# Side-chain substitutions in a nanobody against a Sulfurovum DUF2249 protein

The target is a DUF2249 domain-containing protein from Sulfurovum sp., possibly just one domain of it. The site is a mostly helical surface where hydrophobic side chains lie among polar and charged ones, and the binder is a 114-residue nanobody. Every structure here is computed, and every binding verdict comes from a predicted interface, with nothing measured.

Target sequence: MIKIPLDARELEHPIPLQLAIGYLQKMSQEEYLYMLHRKRPVPLIELAKEKGFICLVEKDKQEVWHILISKNQEINLEELMDV

Starting nanobody: QVQLVESGGGLVQAGGSLRLSCAASGSIDNMLFMGWYRQAPGKQRELVAAIIGRRSIYYADSVKGRFTLSRDNAKNTVYLQMNSLKPEDTAVYYCNVILDGNYWGQGTQVTVSS

In silico complex, binder last:
Amino acid sequence: MIKIPLDARELEHPIPLQLAIGYLQKMSQEEYLYMLHRKRPVPLIELAKEKGFICLVEKDKQEVWHILISKNQEINLEELMDV
Amino acid sequence: QVQLVESGGGLVQAGGSLRLSCAASGSIDNMLFMGWYRQAPGKQRELVAAIIGRRSIYYADSVKGRFTLSRDNAKNTVYLQMNSLKPEDTAVYYCNVILDGNYWGQGTQVTVSS
Repeated sequence: MIKIPLDARELEHPIPLQLAIGYLQKMSQEEYLYMLHRKRPVPLIELAKEKGFICLVEKDKQEVWHILISKNQEINLEELMDV
Repeated sequence: QVQLVESGGGLVQAGGSLRLSCAASGSIDNMLFMGWYRQAPGKQRELVAAIIGRRSIYYADSVKGRFTLSRDNAKNTVYLQMNSLKPEDTAVYYCNVILDGNYWGQGTQVTVSS
């Protein structure tokens, strides 16, 4: 699996959403998005689930949100999570 | 492959209203994103309002309570109702759709006079 990193902790709304949507539109079965954010990105998570992507969302001890999104139903996102 | 046709821009006095339309030439049933951006002279383009997927709607803080986004699924058209307009709303407004590609309209001018 190929990681697409997106660190959005210093980005202003709506830039993180715009970038993530662009990645979802283009990503392959061998890729997954790994996003870091200061807030839980509810619209993105809902869009991903609506379009049949798998998602894993966790908040770490530093209050940073980790969002993993893939279109590959056969992978285990928990194994790719750093939290 | 998808063409977007914007309409409804113009000149209006402060406190007035305008309704923008964005009609898509093809099916947008599987869209990821549809919405309105605006760009004033000398400023960066900003997202004003958007539909994300089927259910999520976003508004910029500067327009919340004044602008309303709606969608006519049968016509593949998105509307932006703009009420209580201010001179700072003066900009070119662009329709954007993300589907199998990233599509933009040509823009429609909105001018709000004091």

Numbering runs sequentially along each chain, without an antibody scheme. Each mutant is built on the incumbent, the best design so far, and compared with it. All substitutions are in the nanobody.

## 1. Leu32→Gln

Leu32, in CDR1, rests against the target's Ile21, Gln25, Leu47 and Lys51. Gln at this position is a predicted regression from the incumbent. The mutant cannot be placed reliably on the target, plausibly because a polar amide is a poor partner for the target's Ile21 and Leu47.

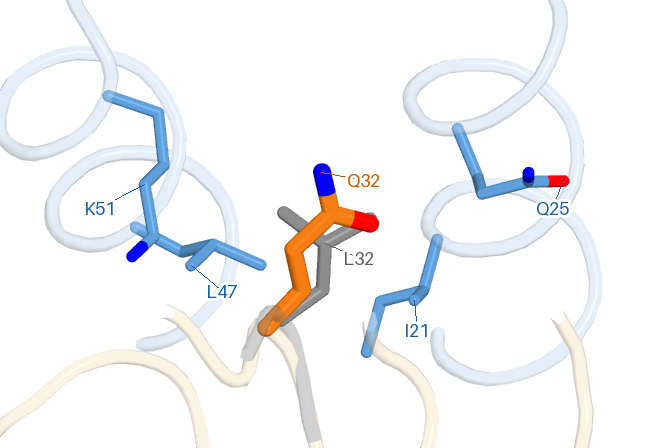
Leu32→Gln overlaid on the earlier pose, with the old side chain gray, the new one orange, and target Ile21, Gln25, Leu47 and Lys51 blue. Dashes in these pictures mark polar contacts in a single prediction; only those that persist from model to model count as bonds in the text.

## 2. Leu32→Val

The same leucine, spanning that patch around target Ile21 and Leu47, becomes valine. What this produces is weaker predicted binding, again without a trustworthy pose. Valine is hydrophobic but shorter, so reach probably matters too.

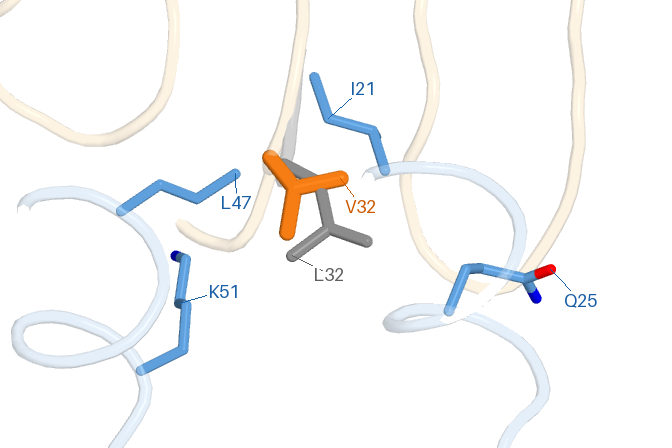
Leu32→Val overlaid on the earlier pose, beside target Ile21, Gln25, Leu47 and Lys51.

## 3. Asp100→Gly and Gly101→Arg

In CDR3, Asp100 makes a backbone hydrogen bond with target Gln25, which Gly101 only grazes. This mutant's predicted binding underperforms the incumbent's. Its placement is uncertain. Moving a glycine could reshape the loop, but neither substitution can be singled out.

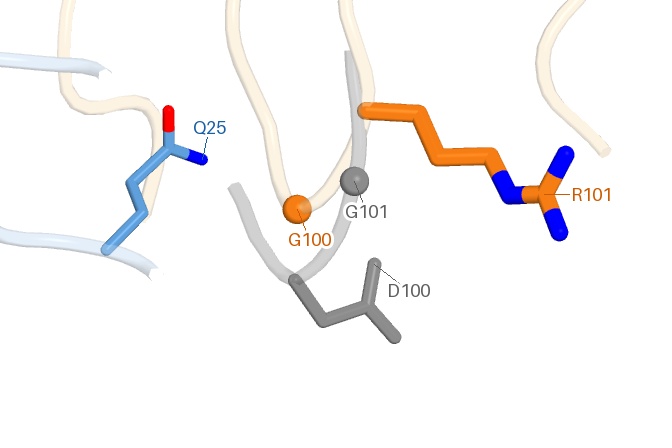
Asp100→Gly and Gly101→Arg near target Gln25.

## 4. Leu32→Gly

This removes the side chain lying against target Ile21, Gln25, Leu47 and Lys51. Against the target, the result is a computed regression. No dependable pose emerges, and the likely cost is an uncovered hydrophobic patch, perhaps with a floppier CDR1.

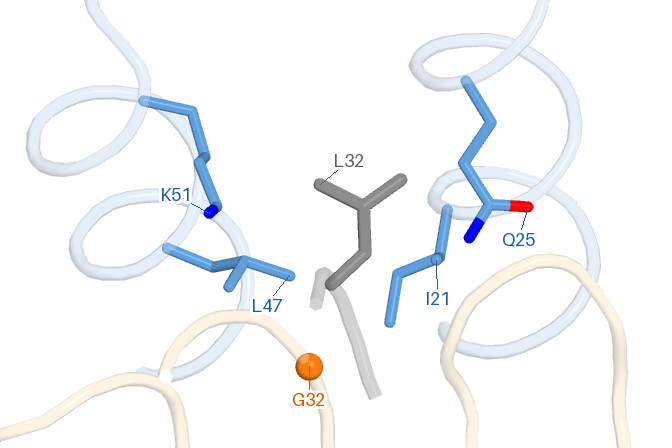
Leu32→Gly with target Ile21, Gln25, Leu47 and Lys51.

## 5. Phe33→Asn and Ser56→Glu

Phe33 in CDR1 leans on target Ile21, while Ser56 in CDR2 hydrogen-bonds to target Glu46. Together, the substitutions give weaker predicted binding, and the docking is unresolved. Either could be responsible: Asn gives up a hydrophobic ring, and Glu may put one negative charge beside another.

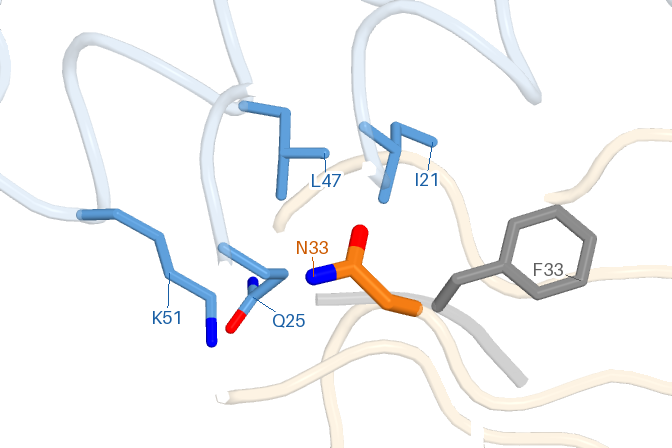
Phe33→Asn with target Ile21, Gln25, Leu47 and Lys51.

## 6. Leu32→Arg and Ser56→Gly

Leu32 covers the patch around target Ile21 and Leu47, and Ser56 supplies the hydrogen bond to target Glu46. The double mutant is expected to underperform the incumbent. It has no reliable pose. Arg might bring a charge onto hydrophobic surface near target Lys51, while Gly has no hydroxyl to offer, and the effects cannot be separated.

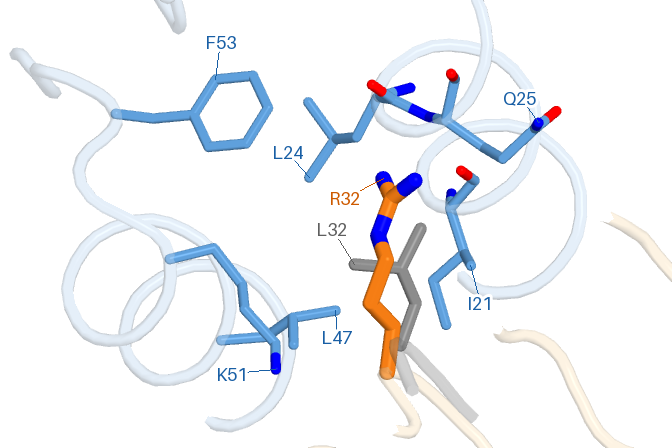
Leu32→Arg overlaid on the earlier pose, among target Ile21, Leu24, Gln25, Leu47, Lys51 and Phe53.

## 7. Ile52→Arg

Ile52, in CDR2, sits against the target's Leu17 and Leu47. With Arg there, the prediction is a regression from the incumbent. The binding geometry is left uncertain, as might be expected when a charged group needs burying between leucines.

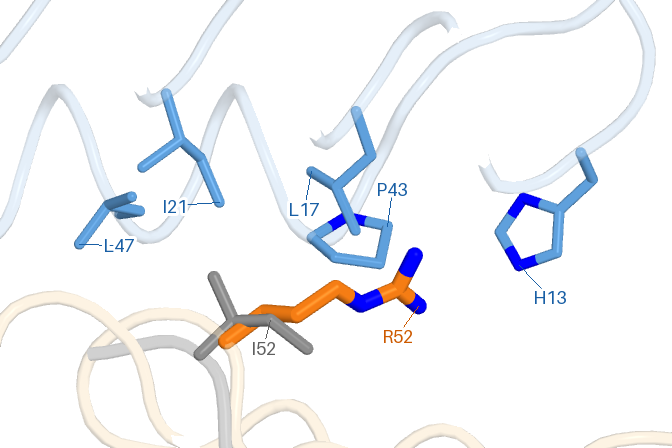
Ile52→Arg overlaid on the earlier pose, with target His13, Leu17, Ile21, Pro43 and Leu47.

## 8. Phe33→Tyr

This adds a hydroxyl to the ring that contacts target Ile21. What it produces is weaker modelled binding. The hydroxyl may lack room or a polar partner, though without a credible pose that is a guess.

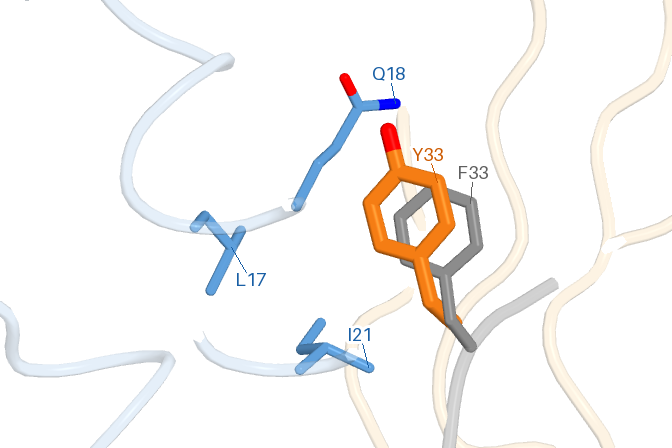
Phe33→Tyr beside target Leu17, Gln18 and Ile21.

## 9. Met31→Phe

Met31, in CDR1, only brushes target Lys51. The Phe mutant's predicted binding outperforms the incumbent's by a wide margin, and it becomes the new incumbent.

Phe31 makes a backbone hydrogen bond with Lys51. Elsewhere, nanobody Leu47 gains contact with target Gln18, Ile52 with target Ile21, and Tyr58 with target Pro14. Nanobody Arg54 also no longer sits close to the like charge of target Lys51. Since the ring has no evident target partner, I suspect it works indirectly, by shaping CDR1 and reseating the binder.

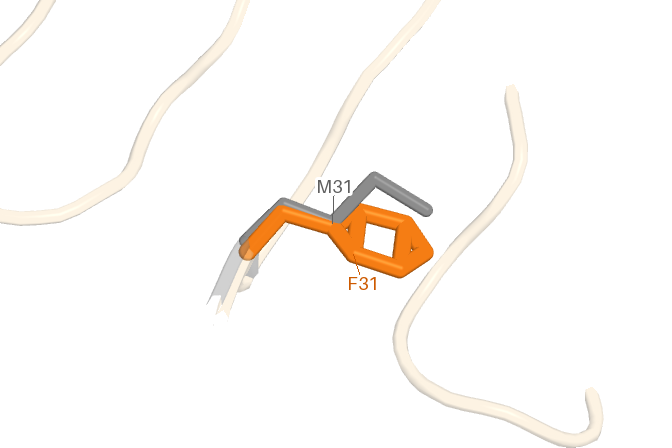
Met31→Phe, with no target residue near enough to be drawn.

## 10. Arg55→Lys and Ser56→Phe

In the incumbent's CDR2, Arg55 has only marginal contact with target Glu46, and Ser56 with target Pro43 and Glu46. The pair is a predicted improvement, and both substitutions carry forward.

Lys55 forms a salt bridge with Glu46, while Phe56 lies across target Val42, Pro43 and Glu46. Charge pairing and added hydrophobic coverage are both plausible gains, so neither gets sole credit.

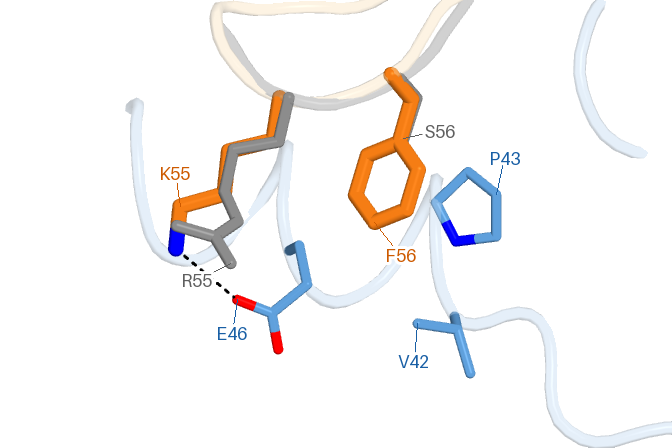
Arg55→Lys and Ser56→Phe against target Val42, Pro43 and Glu46.

## 11. Phe31→Arg and Gly101→Val

Phe31 holds its backbone bond to target Lys51, and Gly101 skims target Gln25. These substitutions produce much weaker predicted binding.

Arg31 keeps the backbone bond, and the nanobody's Leu99, Val101 and Asn102 all gain hydrogen bonds to Gln25. However, Leu32 loses target Leu47, and the nanobody's own Leu47 loses target Gln18. The extra polar bonds apparently fail to compensate for the lost packing, whichever substitution causes it.

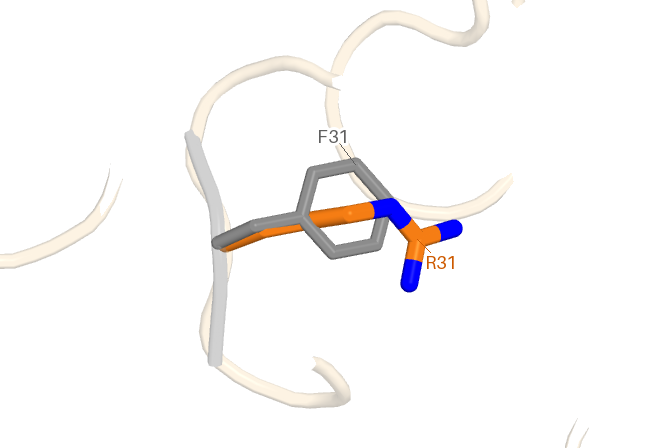
Phe31→Arg, with no target residue within drawing range.

## 12. Ile98→Leu

Ile98, in CDR3, nestles against target Ile21 and Gln25. The Leu mutant's computed binding falls far below the incumbent's, and no convincing pose remains. These residues are isomers, so shape is the likely issue: isoleucine's branch next to the backbone may support the strand or fit the target better.

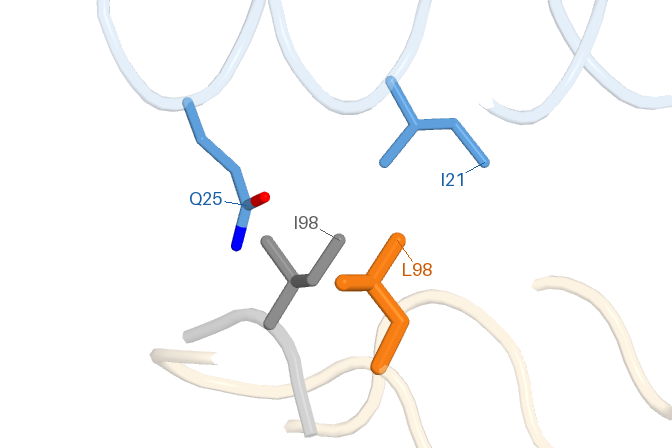
Ile98→Leu beside target Ile21 and Gln25.

## 13. Leu32→Trp

Leu32 still contacts target Ile21, Gln25, Leu47 and Lys51. Trp here is a predicted improvement and joins the incumbent.

The indole keeps those partners and also reaches target Leu24 and Phe53, suggesting that leucine underfills the patch. That fits the poorer results with smaller or more polar residues. Around it, Phe33 shifts from target Ile21 to Leu17, Ile52 trades target Ile21 for Pro43, and Leu99 gains a backbone bond to target Gln25. Nanobody Leu47 loses its contact with target Gln18.

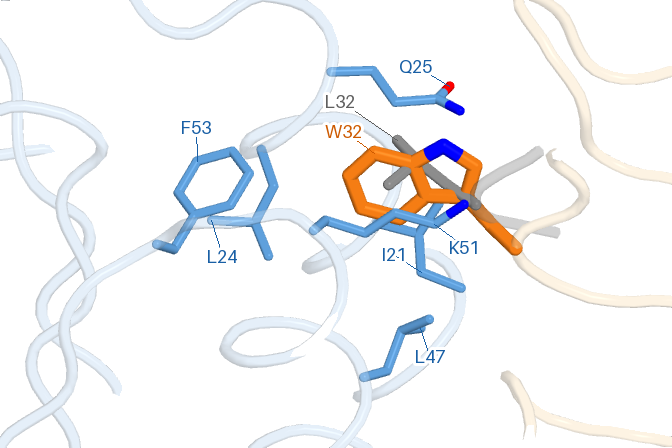
Leu32→Trp among target Ile21, Leu24, Gln25, Leu47, Lys51 and Phe53.

## 14. Lys55→Arg and Phe56→Val

Lys55 pairs with target Glu46, and Phe56 covers target Val42, Pro43 and Glu46. What the two substitutions produce is weaker predicted binding.

Arg55 hardly reaches Glu46, and Val56 retains only Pro43, although Ile52 picks up target Leu47. Losing the salt bridge, the ring's coverage or both probably explains it. Keeping a positive charge does not guarantee keeping its partner.

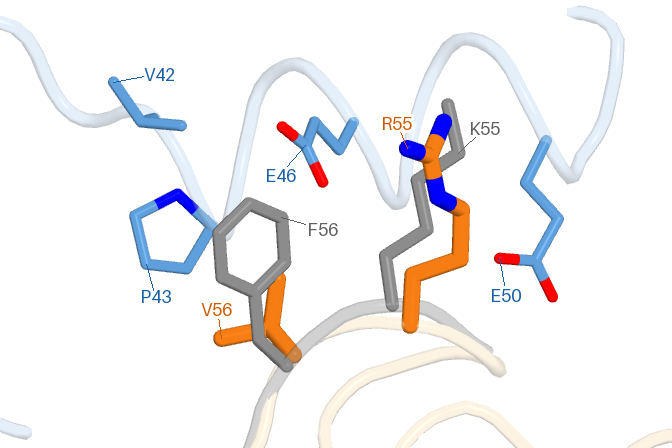
Lys55→Arg and Phe56→Val with target Val42, Pro43, Glu46 and Glu50.

## 15. Tyr58→His and Ile98→Pro

Tyr58 in CDR2 rests on target His13, and Ile98 on target Ile21. This mutant is predicted to underperform the incumbent badly.

His58 contacts target His13 and Pro14, and Phe33 gains target Gln18 and Ile21, but Pro98 only grazes Ile21 and Gln25. The backbone bonds from Phe31 to target Lys51 and from Leu99 to target Gln25 disappear. Proline may distort CDR3, consistent with this position's sensitivity to Leu, but His58 could contribute.

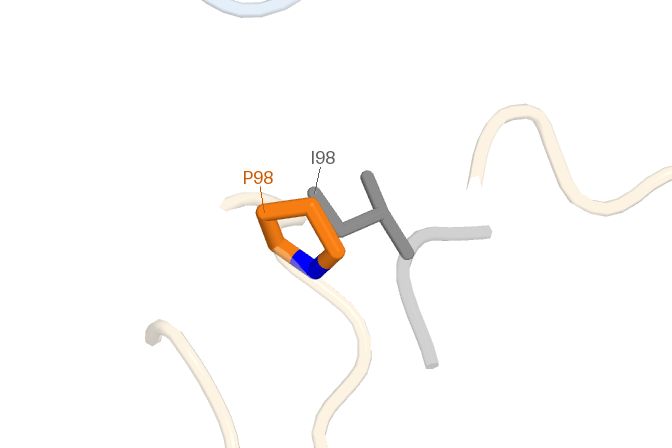
Ile98→Pro with the old binder overlaid on the new pose and no target residue close enough to draw.

## 16. Phe31→His

Phe31 meets target Lys51 through its backbone. With His, the prediction is essentially no change, so the incumbent keeps Phe. The backbone bond persists, and a flat ring may be enough here even when it is more polar.

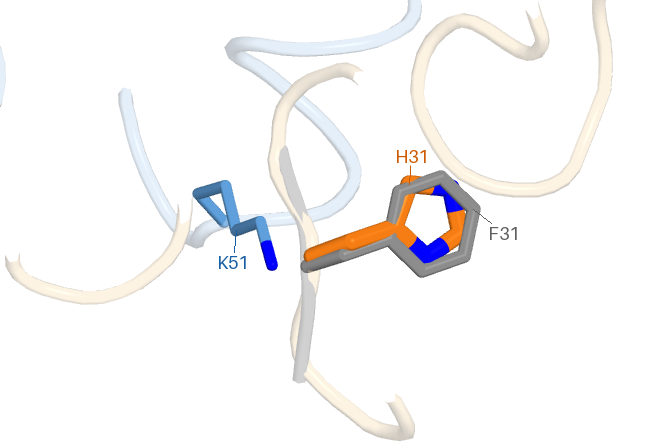
Phe31→His near target Lys51.

## 17. Gly53→Arg

Gly53, in CDR2, lies just within reach of target Leu47 and Glu50. Arg produces much weaker modelled binding.

It does form a salt bridge with target Glu46 and lean on Glu50, and Asn96 gains a hydrogen bond to target Gln18. But Asn30 and Phe31 lose their backbone bonds to target Lys51, and Arg54 loses its own to Glu50. Glycine probably permits a close approach that a bulky side chain obstructs.

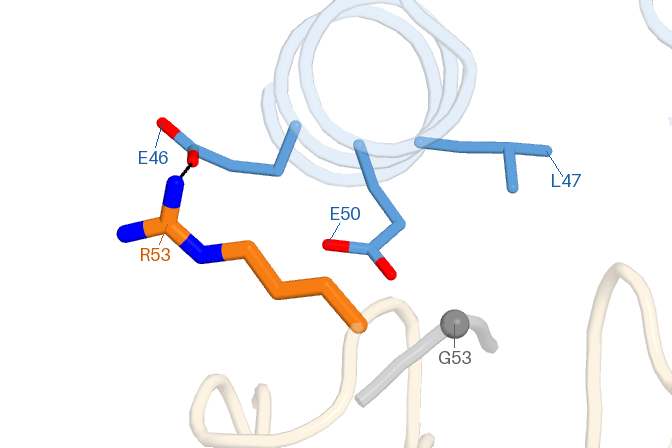
Gly53→Arg with target Glu46, Leu47 and Glu50.

## 18. Phe33→His and Phe56→Arg

Phe33 contacts target Leu17, and Phe56 spans target Val42, Pro43 and Glu46. The mutant's predicted binding trails far behind the incumbent's.

His33 makes only glancing contacts. Arg56 keeps Pro43 and pairs with Glu46, but Lys55 loses that salt bridge, so the pairing merely changes hands. Ile52 gains target Leu47, and Asn96 and Asn102 hydrogen-bond to target Gln18. These gains seemingly cannot replace the hydrophobic rings, though the blame cannot be divided between positions.

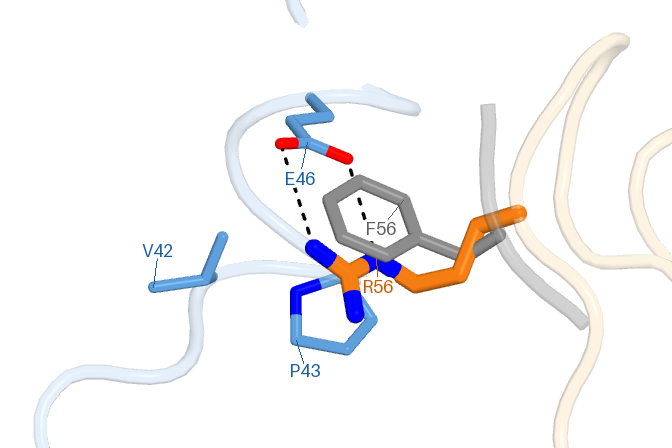
Phe56→Arg against target Val42, Pro43 and Glu46.

## 19. Phe31→Leu and Ile52→Trp

Phe31 has its backbone bond to target Lys51, and Ile52 touches target Leu17 and Pro43. Against the target, this pair is a large predicted regression.

Leu31 keeps the bond. Trp52 contacts target His13, Pro14, Leu17, Gln18 and Leu47, and hydrogen-bonds to Gln18. Phe33 moves from Leu17 to Gln18, and Arg54 gains a salt bridge with target Glu50. The richer contacts do not explain the drop, which might reflect crowding by Trp52 or loss of the ring at 31.

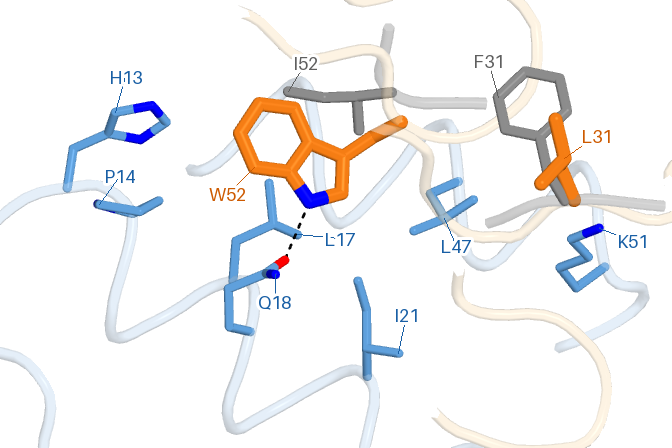
Phe31→Leu and Ile52→Trp with target His13, Pro14, Leu17, Gln18, Ile21, Leu47 and Lys51.

## The best design and what the target favors

The best design is mutant 13, carrying Met31→Phe, Leu32→Trp, Arg55→Lys and Ser56→Phe. Its interface is modelled confidently, and its predicted binding is far better than the starting nanobody's.

Final nanobody: QVQLVESGGGLVQAGGSLRLSCAASGSIDNFWFMGWYRQAPGKQRELVAAIIGRKFIYYADSVKGRFTLSRDNAKNTVYLQMNSLKPEDTAVYYCNVILDGNYWGQGTQVTVSS

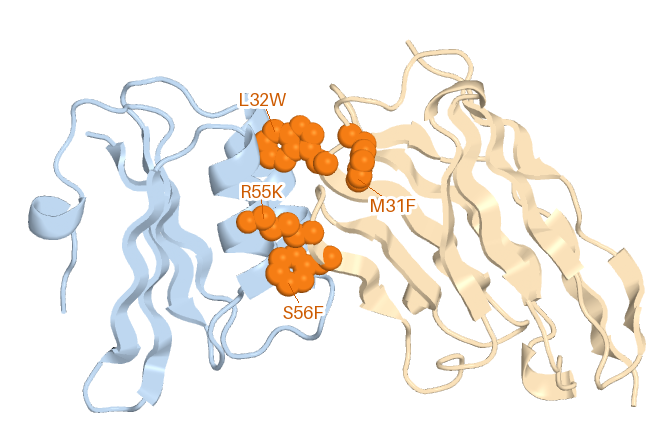
The final complex, with the target pale blue, the nanobody pale orange and the side chains that differ from the start as orange spheres.

The predictions favor a large aromatic at nanobody position 32, filling the patch around target Ile21, Leu24, Leu47 and Phe53. Position 31 does well with a ring, either Phe or His. In CDR2, Lys55 and Phe56 are favored as a pair, one meeting target Glu46 and the other covering Val42 and Pro43.

They also favor keeping Phe33 and Ile52 against target Leu17, Ile98 against target Ile21, and glycine at 53. Backbone bonds border this core, from nanobody residues 30 and 31 to target Lys51, 54 to Glu50, and 99 to Gln25. The nanobody's Tyr37, Leu47 and Tyr58 complete the interface at target Gln18, Pro14 and His13, respectively.

On these predictions, avoid small or strongly polar residues at 32, added polarity at 33, Arg at 52 or 53, and even a conservative Leu at 98. Be wary of any new salt bridge or hydrogen bond that comes at the expense of hydrophobic packing or those backbone bonds.